Client: The target is a ricin B lectin domain-containing protein from the Fusarium fujikuroi species complex: MSEPSSRPQQPKFIGAFNFIVEATGTLIDLAGGGGQEPPVIAYMMQDDGNHRNQIWSVYSVPDKHTVVIKSEADGRLTIIVGRDSPVRTEHVHWSDERAQWRFQGSDIDNLDNGEPVSVCSASRPDSVLDLEGGIPTGRILTYNYHGSPNQLFKLQRKW

The starting design is a 92-residue minibinder: MTIEEEVEVLKGLTDADEIVDLFKGIVAHLGKEEGLTMNQKVDVGATLWRLVNKFVKQGKLPTDQKYELLDVLNVQMQDVMAKAYAKAAAAQ

Co-folded model of the target and the binder:
């Protein structure tokens, strides 16, 4: 092995998506468009899902077999904060452990195939993105996986 | 040619170099086009993504060129979005 361990591969752009909560049909949304510590919530689809607050870019991190998820509203990566805590966006390097996620339920190259996925923390493998209490406009937090529709998302590709 | 006409020409190409050149030309045209709404431009972006995947499945385009084209598309679409939001803010 002459090279891979000395220079990590750059993330590869997979697509920009709406994340539609299975339980409610609402979209993961960066509230307030990226102000200081804006909350990540679910919200009704705006402008056919073309509001930047509701568009999330997914990049694969090949060396880790993970993805990072960037808000198109603030350009920051989605990170796990803690057990049972709301997620947030933050300016971190793409290799930050808190920014590493995995999709379960679909192939990375076919995320918009209509099959629901869970979004698992790679740094806390039992924790997934979860719409708090299934409230249509509630907070998005990480919670132990149980597979209910408030932990499942259909991705709709924007580009 | 309109962007729609250019996309129809792209659909018929079989040569990887021609696909790459026309794809990049359409993406650049999308960034300059003033007659399409943001939503229409996003729809074109989604169509272009689907075509790249189709070309790879058909063996007309290598996988490494797929990622090159998707990066070019992403950069342009980010600019399309940024310009649309700047225009909306100025109209307030």
């Amino acid at each position: 092995m002459s090279e891979p361990s000395s220079r990590p591969q750059q993330p590869k752009f997979i697509g920009a998506f709406n994340f539609i909560v299975e339980a409610t049909g609402t979209l993961i949304d960066l509230a307030g468009g990226g102000g200081q510590e804006p909350p990540v919530i679910a919200y009704m689809m705006q402008d056919d899902g073309n509001h930047r607050n509701q568009i999330w870019s997914v990049y694969s991190v090949p060396d880790k077999h993970t993805v990072v998820i960037k808000s198109e509203a603030d350009g920051r990566l989605t990170i796990i904060v803690g057990r049972d805590s709301p997620v947030r966006t933050e300016h971190v390097h793409w290799s930050d452990e808190r920014a590493q996620w995995r999709f379960q339920g679909s192939d990375i190259d076919n995320l918009d195939n209509g099959e629901p996925v869970s979004v698992c923390s790679a740094s806390r493998p039992d924790s997934v993105l979860d719409l708090e209490g299934g409230i249509p406009t509630g907070r998005i937090l990480t919670y132990n996986y149980h597979g209910s529709p408030n932990q499942l998302f259909k991705l709709q590709r924007k580009w | 040619m309109t962007i729609e006409e250019e996309v129809e020409v792209l659909k018929g190409l079989t040569d990887a170099d021609e696909i790459v050149d026309l794809f990049k030309g359409i993406v650049a045209h999308l960034g300059k086009e003033e007659g399409l709404t943001m939503n229409q431009k996003v729809d074109v972006g989604a169509t272009l993504w689907r075509l790249v995947n189709k070309f790879v499945k058909q063996g007309k385009l290598p996988t490494d060129q797929k990622y090159e084209l998707l990066d070019v598309l992403n950069v342009q679409m980010q600019d399309v979005m940024a310009k649309a939001y700047a225009k909306a803010a100025a109209a307030q």

Where do they meet?

Consultant: Binder helices 3 and 4 lie across strands and loops around the target's last residue, W159, which binder W49, N74, M77 and M81 all touch. Binder M38, N39, V42 and Y85 reach the target stretch from N50 to R52. Every structure and binding effect here is a computed prediction, not a measurement.

Client: With that as our baseline, does N to S at position 74 leave affinity intact?

Consultant: Yes, predicted affinity is intact. On helix 4, the shorter serine still touches target F13 but loses asparagine's hydrogen bonds to target Y59 and W159, so those bonds seem dispensable in this design. The baseline stays.

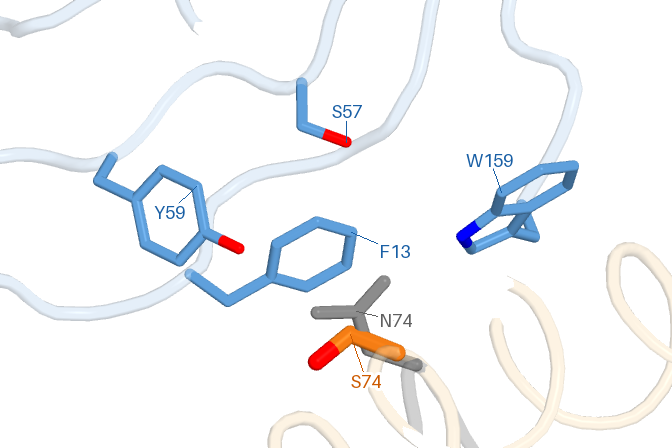
N to S at position 74 near target F13, Y59 and W159, with the old side chain gray, the new one orange and target residues blue. Throughout, dashed lines are the polar contacts of just the one model drawn; only those that persist from model to model count as bonds in the text.

Client: Rate G to T at position 45 as a substitution.

Consultant: Harmful, most likely. This helix 3 glycine only grazes target K158 and W159, while threonine hydrogen bonds to the K158 backbone. Binder N39 and Y85 lose some packing, however, so fitting a branched side chain here may disturb the interface elsewhere.

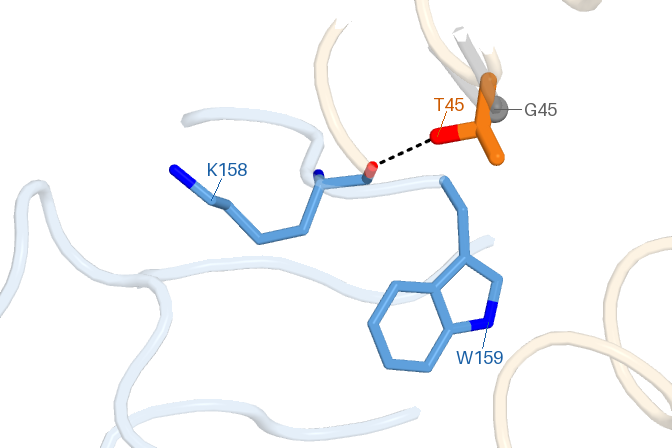
G to T at position 45, beside target K158 and W159.

Client: Would you keep or drop A to D at position 46?

Consultant: Drop it; predicted binding suffers. Alanine brushes target K158 and W159. Aspartate also brushes target R157 but forms no salt bridge, so it may pay for shedding water with little in return.

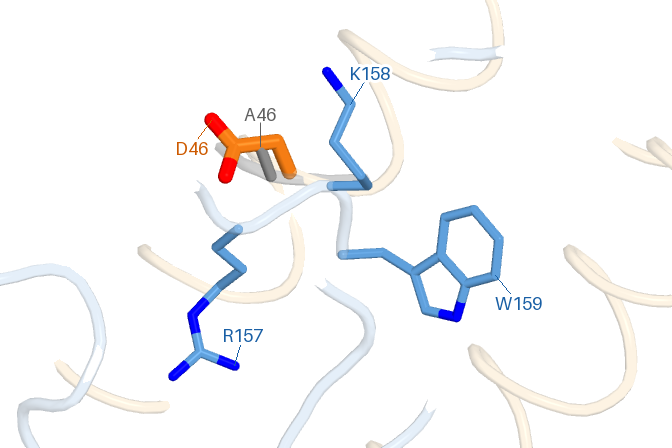
A to D at position 46, beside target R157, K158 and W159.

Client: What happens if we go with M to V at position 77?

Consultant: Predicted binding gets much weaker. Both residues rest against target W159 from helix 4, but short, branched valine probably cannot match methionine's flexible fit against the ring. Binder M38 and Y85 also lose packing.

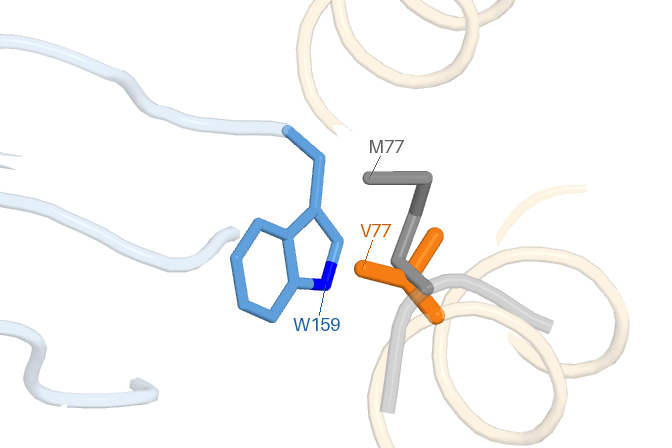
M to V at position 77, beside target W159.

Client: Is it correct that N to H at position 74 outperforms the baseline?

Consultant: Correct; it is predicted to bind better and becomes the baseline. Histidine preserves the contact with target F13 and the hydrogen bonds to Y59 and W159, and its ring adds packing against W159. That addition is the likely benefit.

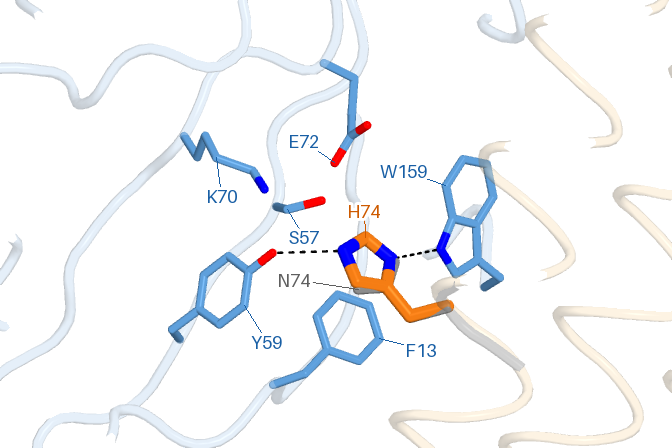
N to H at position 74, among target F13, Y59 and W159.

Client: Would Y to E at position 85 hurt binding?

Consultant: No, it is predicted to help. On helix 4, tyrosine lies against target R52 and hydrogen bonds to its backbone. Glutamate forms a salt bridge with that arginine, apparently a better use of its positive charge. E85 joins H74 in the baseline.

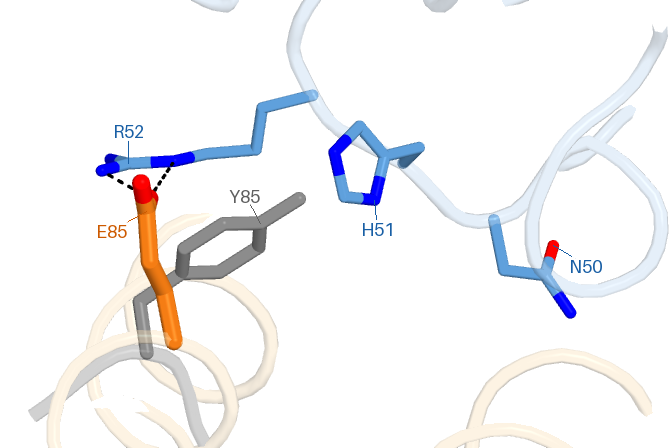
Y to E at position 85, near target N50, H51 and R52.

Client: Does M to P at position 38 leave affinity intact?

Consultant: Yes, modelled affinity holds. Methionine on helix 3 leans on target N50, while proline makes no lasting contact, suggesting that this packing contributes little. M38 stays.

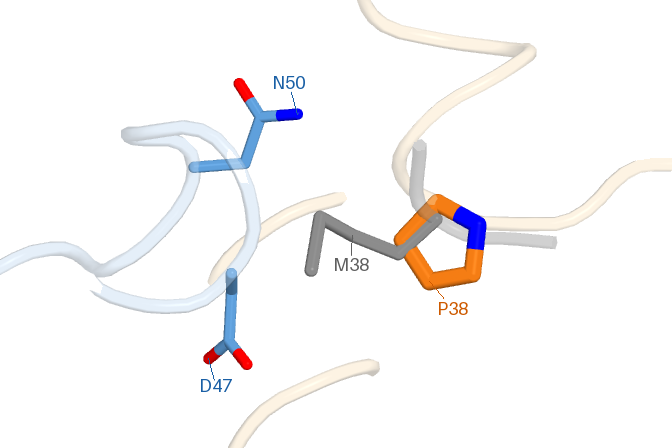
M to P at position 38, near target D47 and N50.

Client: How do you rate M to Y at position 77?

Consultant: Very harmful, most likely. No reliable bound arrangement emerges, so there are no new contacts to interpret. Tyrosine's rigid ring may be too bulky for methionine's place against target W159.

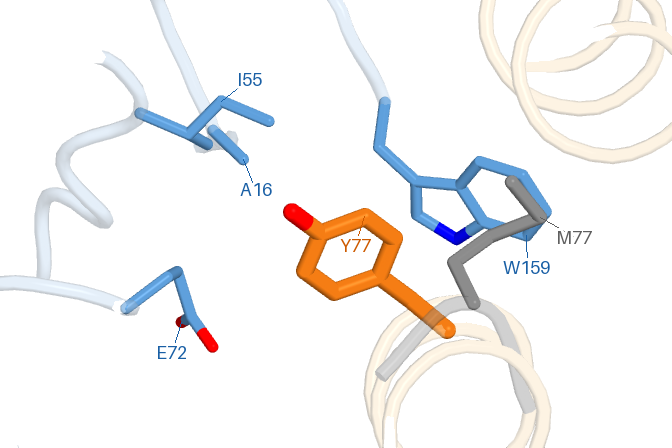
M to Y at position 77, with target I55, E72 and W159.

Client: Keep or drop N to R at position 39?

Consultant: Drop it; binding is expected to suffer. This helix 3 asparagine hydrogen bonds to target D48 and N50. Arginine gives up that pair for packing and a salt bridge with D48 alone, apparently a poor trade despite the complementary charge.

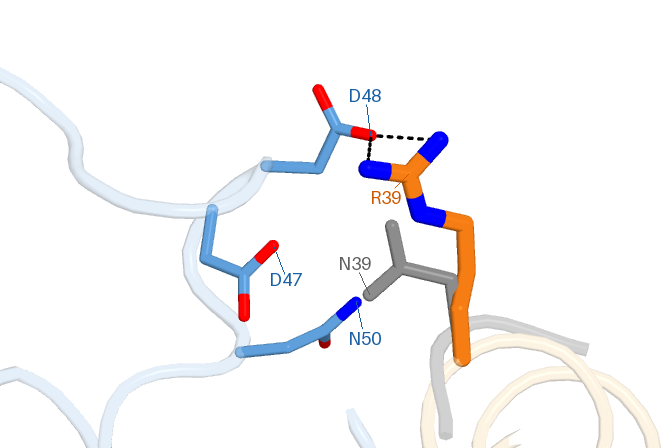
N to R at position 39, near target D47, D48 and N50.

Client: What happens with M to D at position 77?

Consultant: Computed binding gets far weaker, and the binder cannot be placed with confidence. A short, charged side chain probably suits the aromatic surface of target W159 much less than nonpolar methionine does.

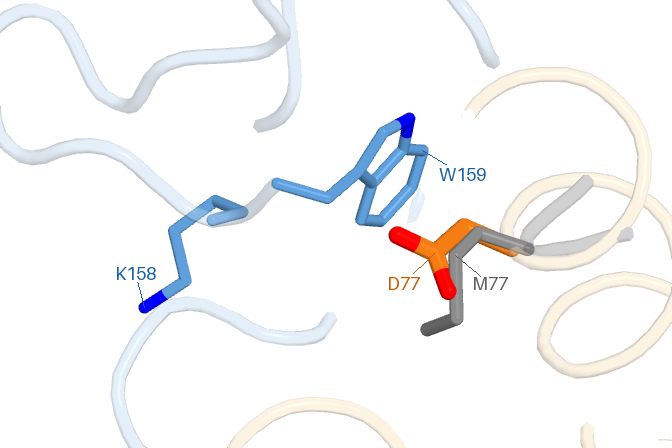
M to D at position 77, laid onto the earlier design's pose near target K158 and W159.

Client: Is it correct that L to A at position 70 beats the baseline?

Consultant: Incorrect; predicted performance is on par. This helix 4 leucine only skims target F13 and I14, and alanine still skims F13, so there seems little to lose. L70 stays.

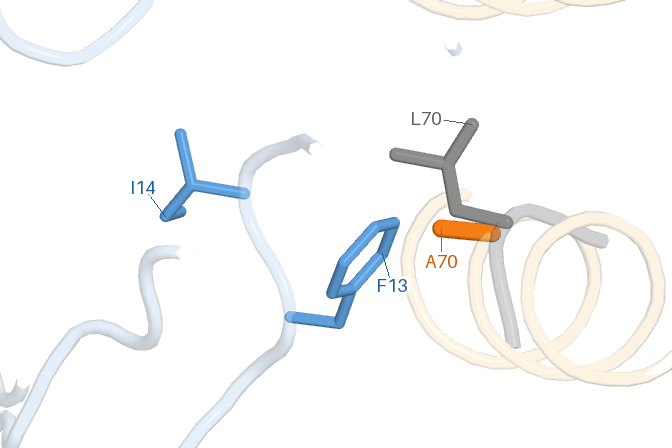
L to A at position 70, beside target F13 and I14.

Client: Would M to Q at position 38 hurt how the binder sticks?

Consultant: No, likely no real effect. Packing against target N50 gives way to a hydrogen bond with its backbone. The position appears tolerant, and the baseline is unchanged.

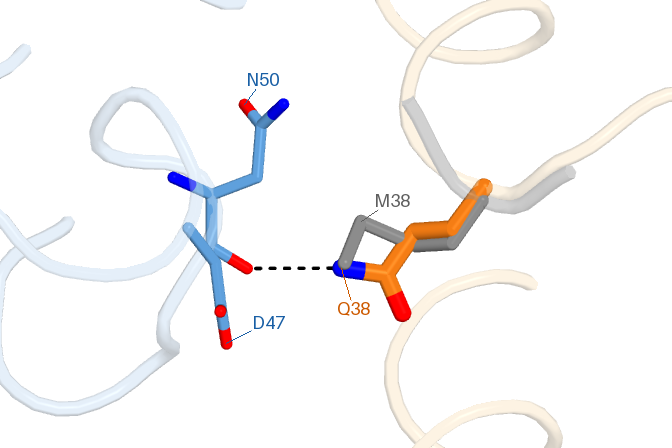
M to Q at position 38, near target D47 and N50.

Client: Does L to F at position 70 preserve affinity?

Consultant: Yes, predicted affinity is about the same. Leucine lightly touches target F13 and I14, and phenylalanine only grazes F13. The larger ring finds no close aromatic packing, and leucine remains.

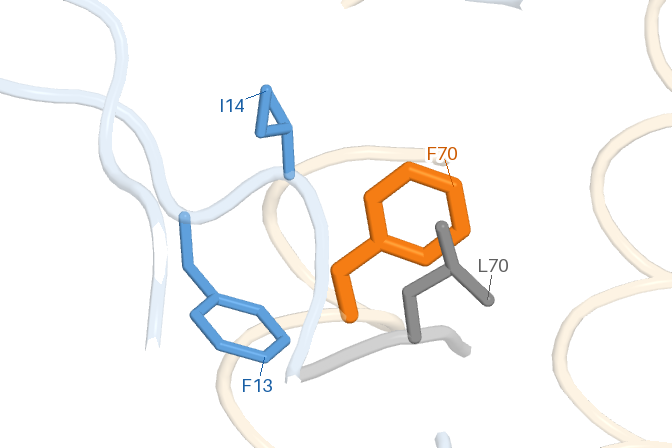
L to F at position 70, beside target F13 and I14.

Client: Rate A to W at position 46.

Consultant: Neutral, most likely. Tryptophan rests on target R157, replacing alanine's glancing contacts with K158 and W159. Bulk seems better tolerated here than aspartate's charge, but it brings no clear gain, so A46 stays.

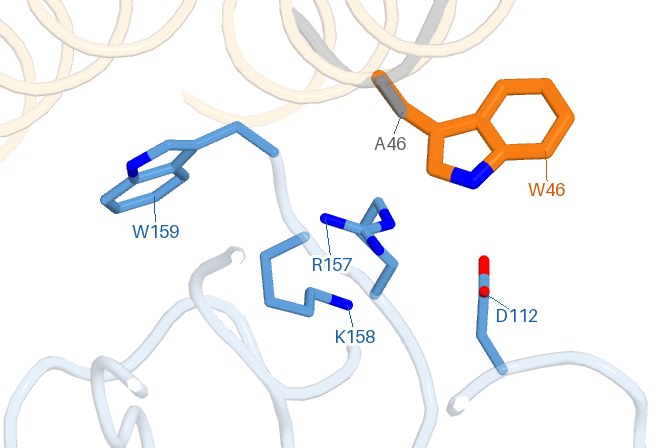
A to W at position 46, near target R157, K158 and W159.

Client: Would you keep or drop W to A at position 49?

Consultant: Keep it; predicted binding improves, making this the baseline. Alanine on helix 3 still contacts target R157 and W159. Binder A46 gains a backbone-to-backbone hydrogen bond with target K158, and binder R50 gains a salt bridge with target D112, though it also nears the positive target R157. Removing the large ring probably lets the helix settle closer.

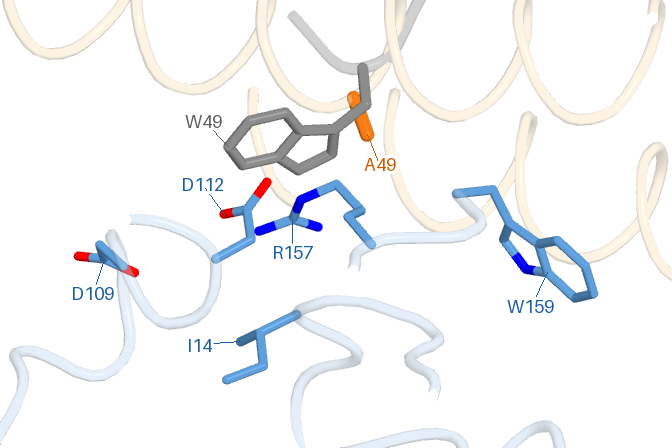
W to A at position 49, near target D112, R157 and W159.

Client: What happens if we go with A to V at position 49?

Consultant: Nothing really; predicted binding is roughly unchanged, and A49 stays. Valine also touches target R157 and W159. The backbone bond from binder A46 is lost, as is binder L73's packing against W159, so that bond alone is unlikely to explain the advantage over tryptophan.

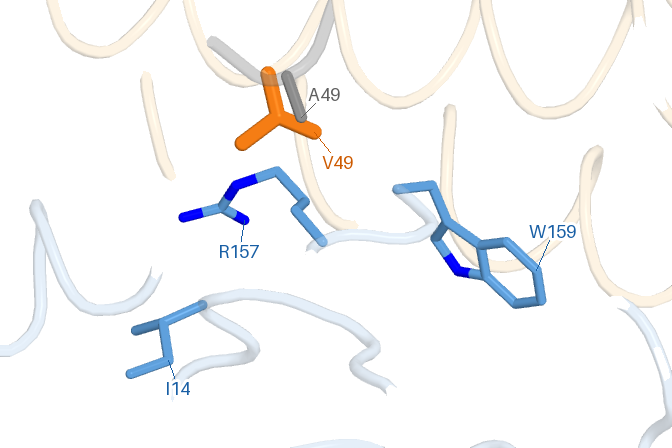
A to V at position 49, near target I14, R157 and W159.

Client: Is it correct that N to K at position 39 outperforms the baseline?

Consultant: Incorrect; the two are predicted to be on par, so N39 stays. Lysine lies against target D48 without asparagine's hydrogen bonds to D48 and N50. Losing those bonds therefore cannot by itself explain arginine's result, and the contacts leave the difference unexplained.

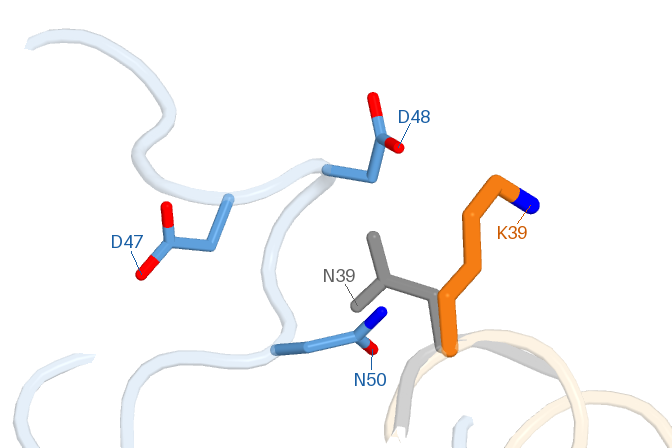
N to K at position 39, near target D47, D48 and N50.

Client: Which design is best overall?

Consultant: The one combining N to H at position 74, Y to E at position 85 and W to A at position 49. Its interface is modelled with confidence, and it is predicted to bind far better than the start: MTIEEEVEVLKGLTDADEIVDLFKGIVAHLGKEEGLTMNQKVDVGATLARLVNKFVKQGKLPTDQKYELLDVLHVQMQDVMAKAEAKAAAAQ

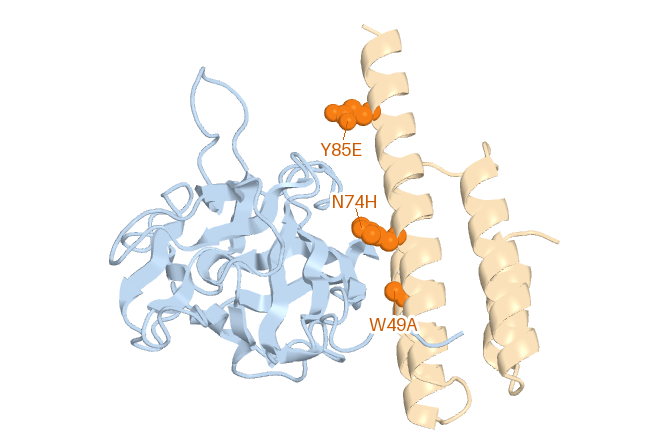
The final complex, with the target pale blue, the binder pale orange and the side chains that differ from the start as orange spheres.

Client: What does this target want from a binder?

Consultant: The predictions favor a close fit around target W159. That means flexible, nonpolar methionine at binder position 77, histidine at 74 for both packing and hydrogen bonds, and a small nonpolar residue such as alanine or valine at 49. They also favor glutamate at 85, opposite target R52.

Binder positions 38 and 70 tolerate the substitutions tried, and 39 accepts asparagine or lysine. The predictions argue against arginine at 39, threonine at 45, aspartate at 46 and, most strongly, valine, tyrosine or aspartate at 77.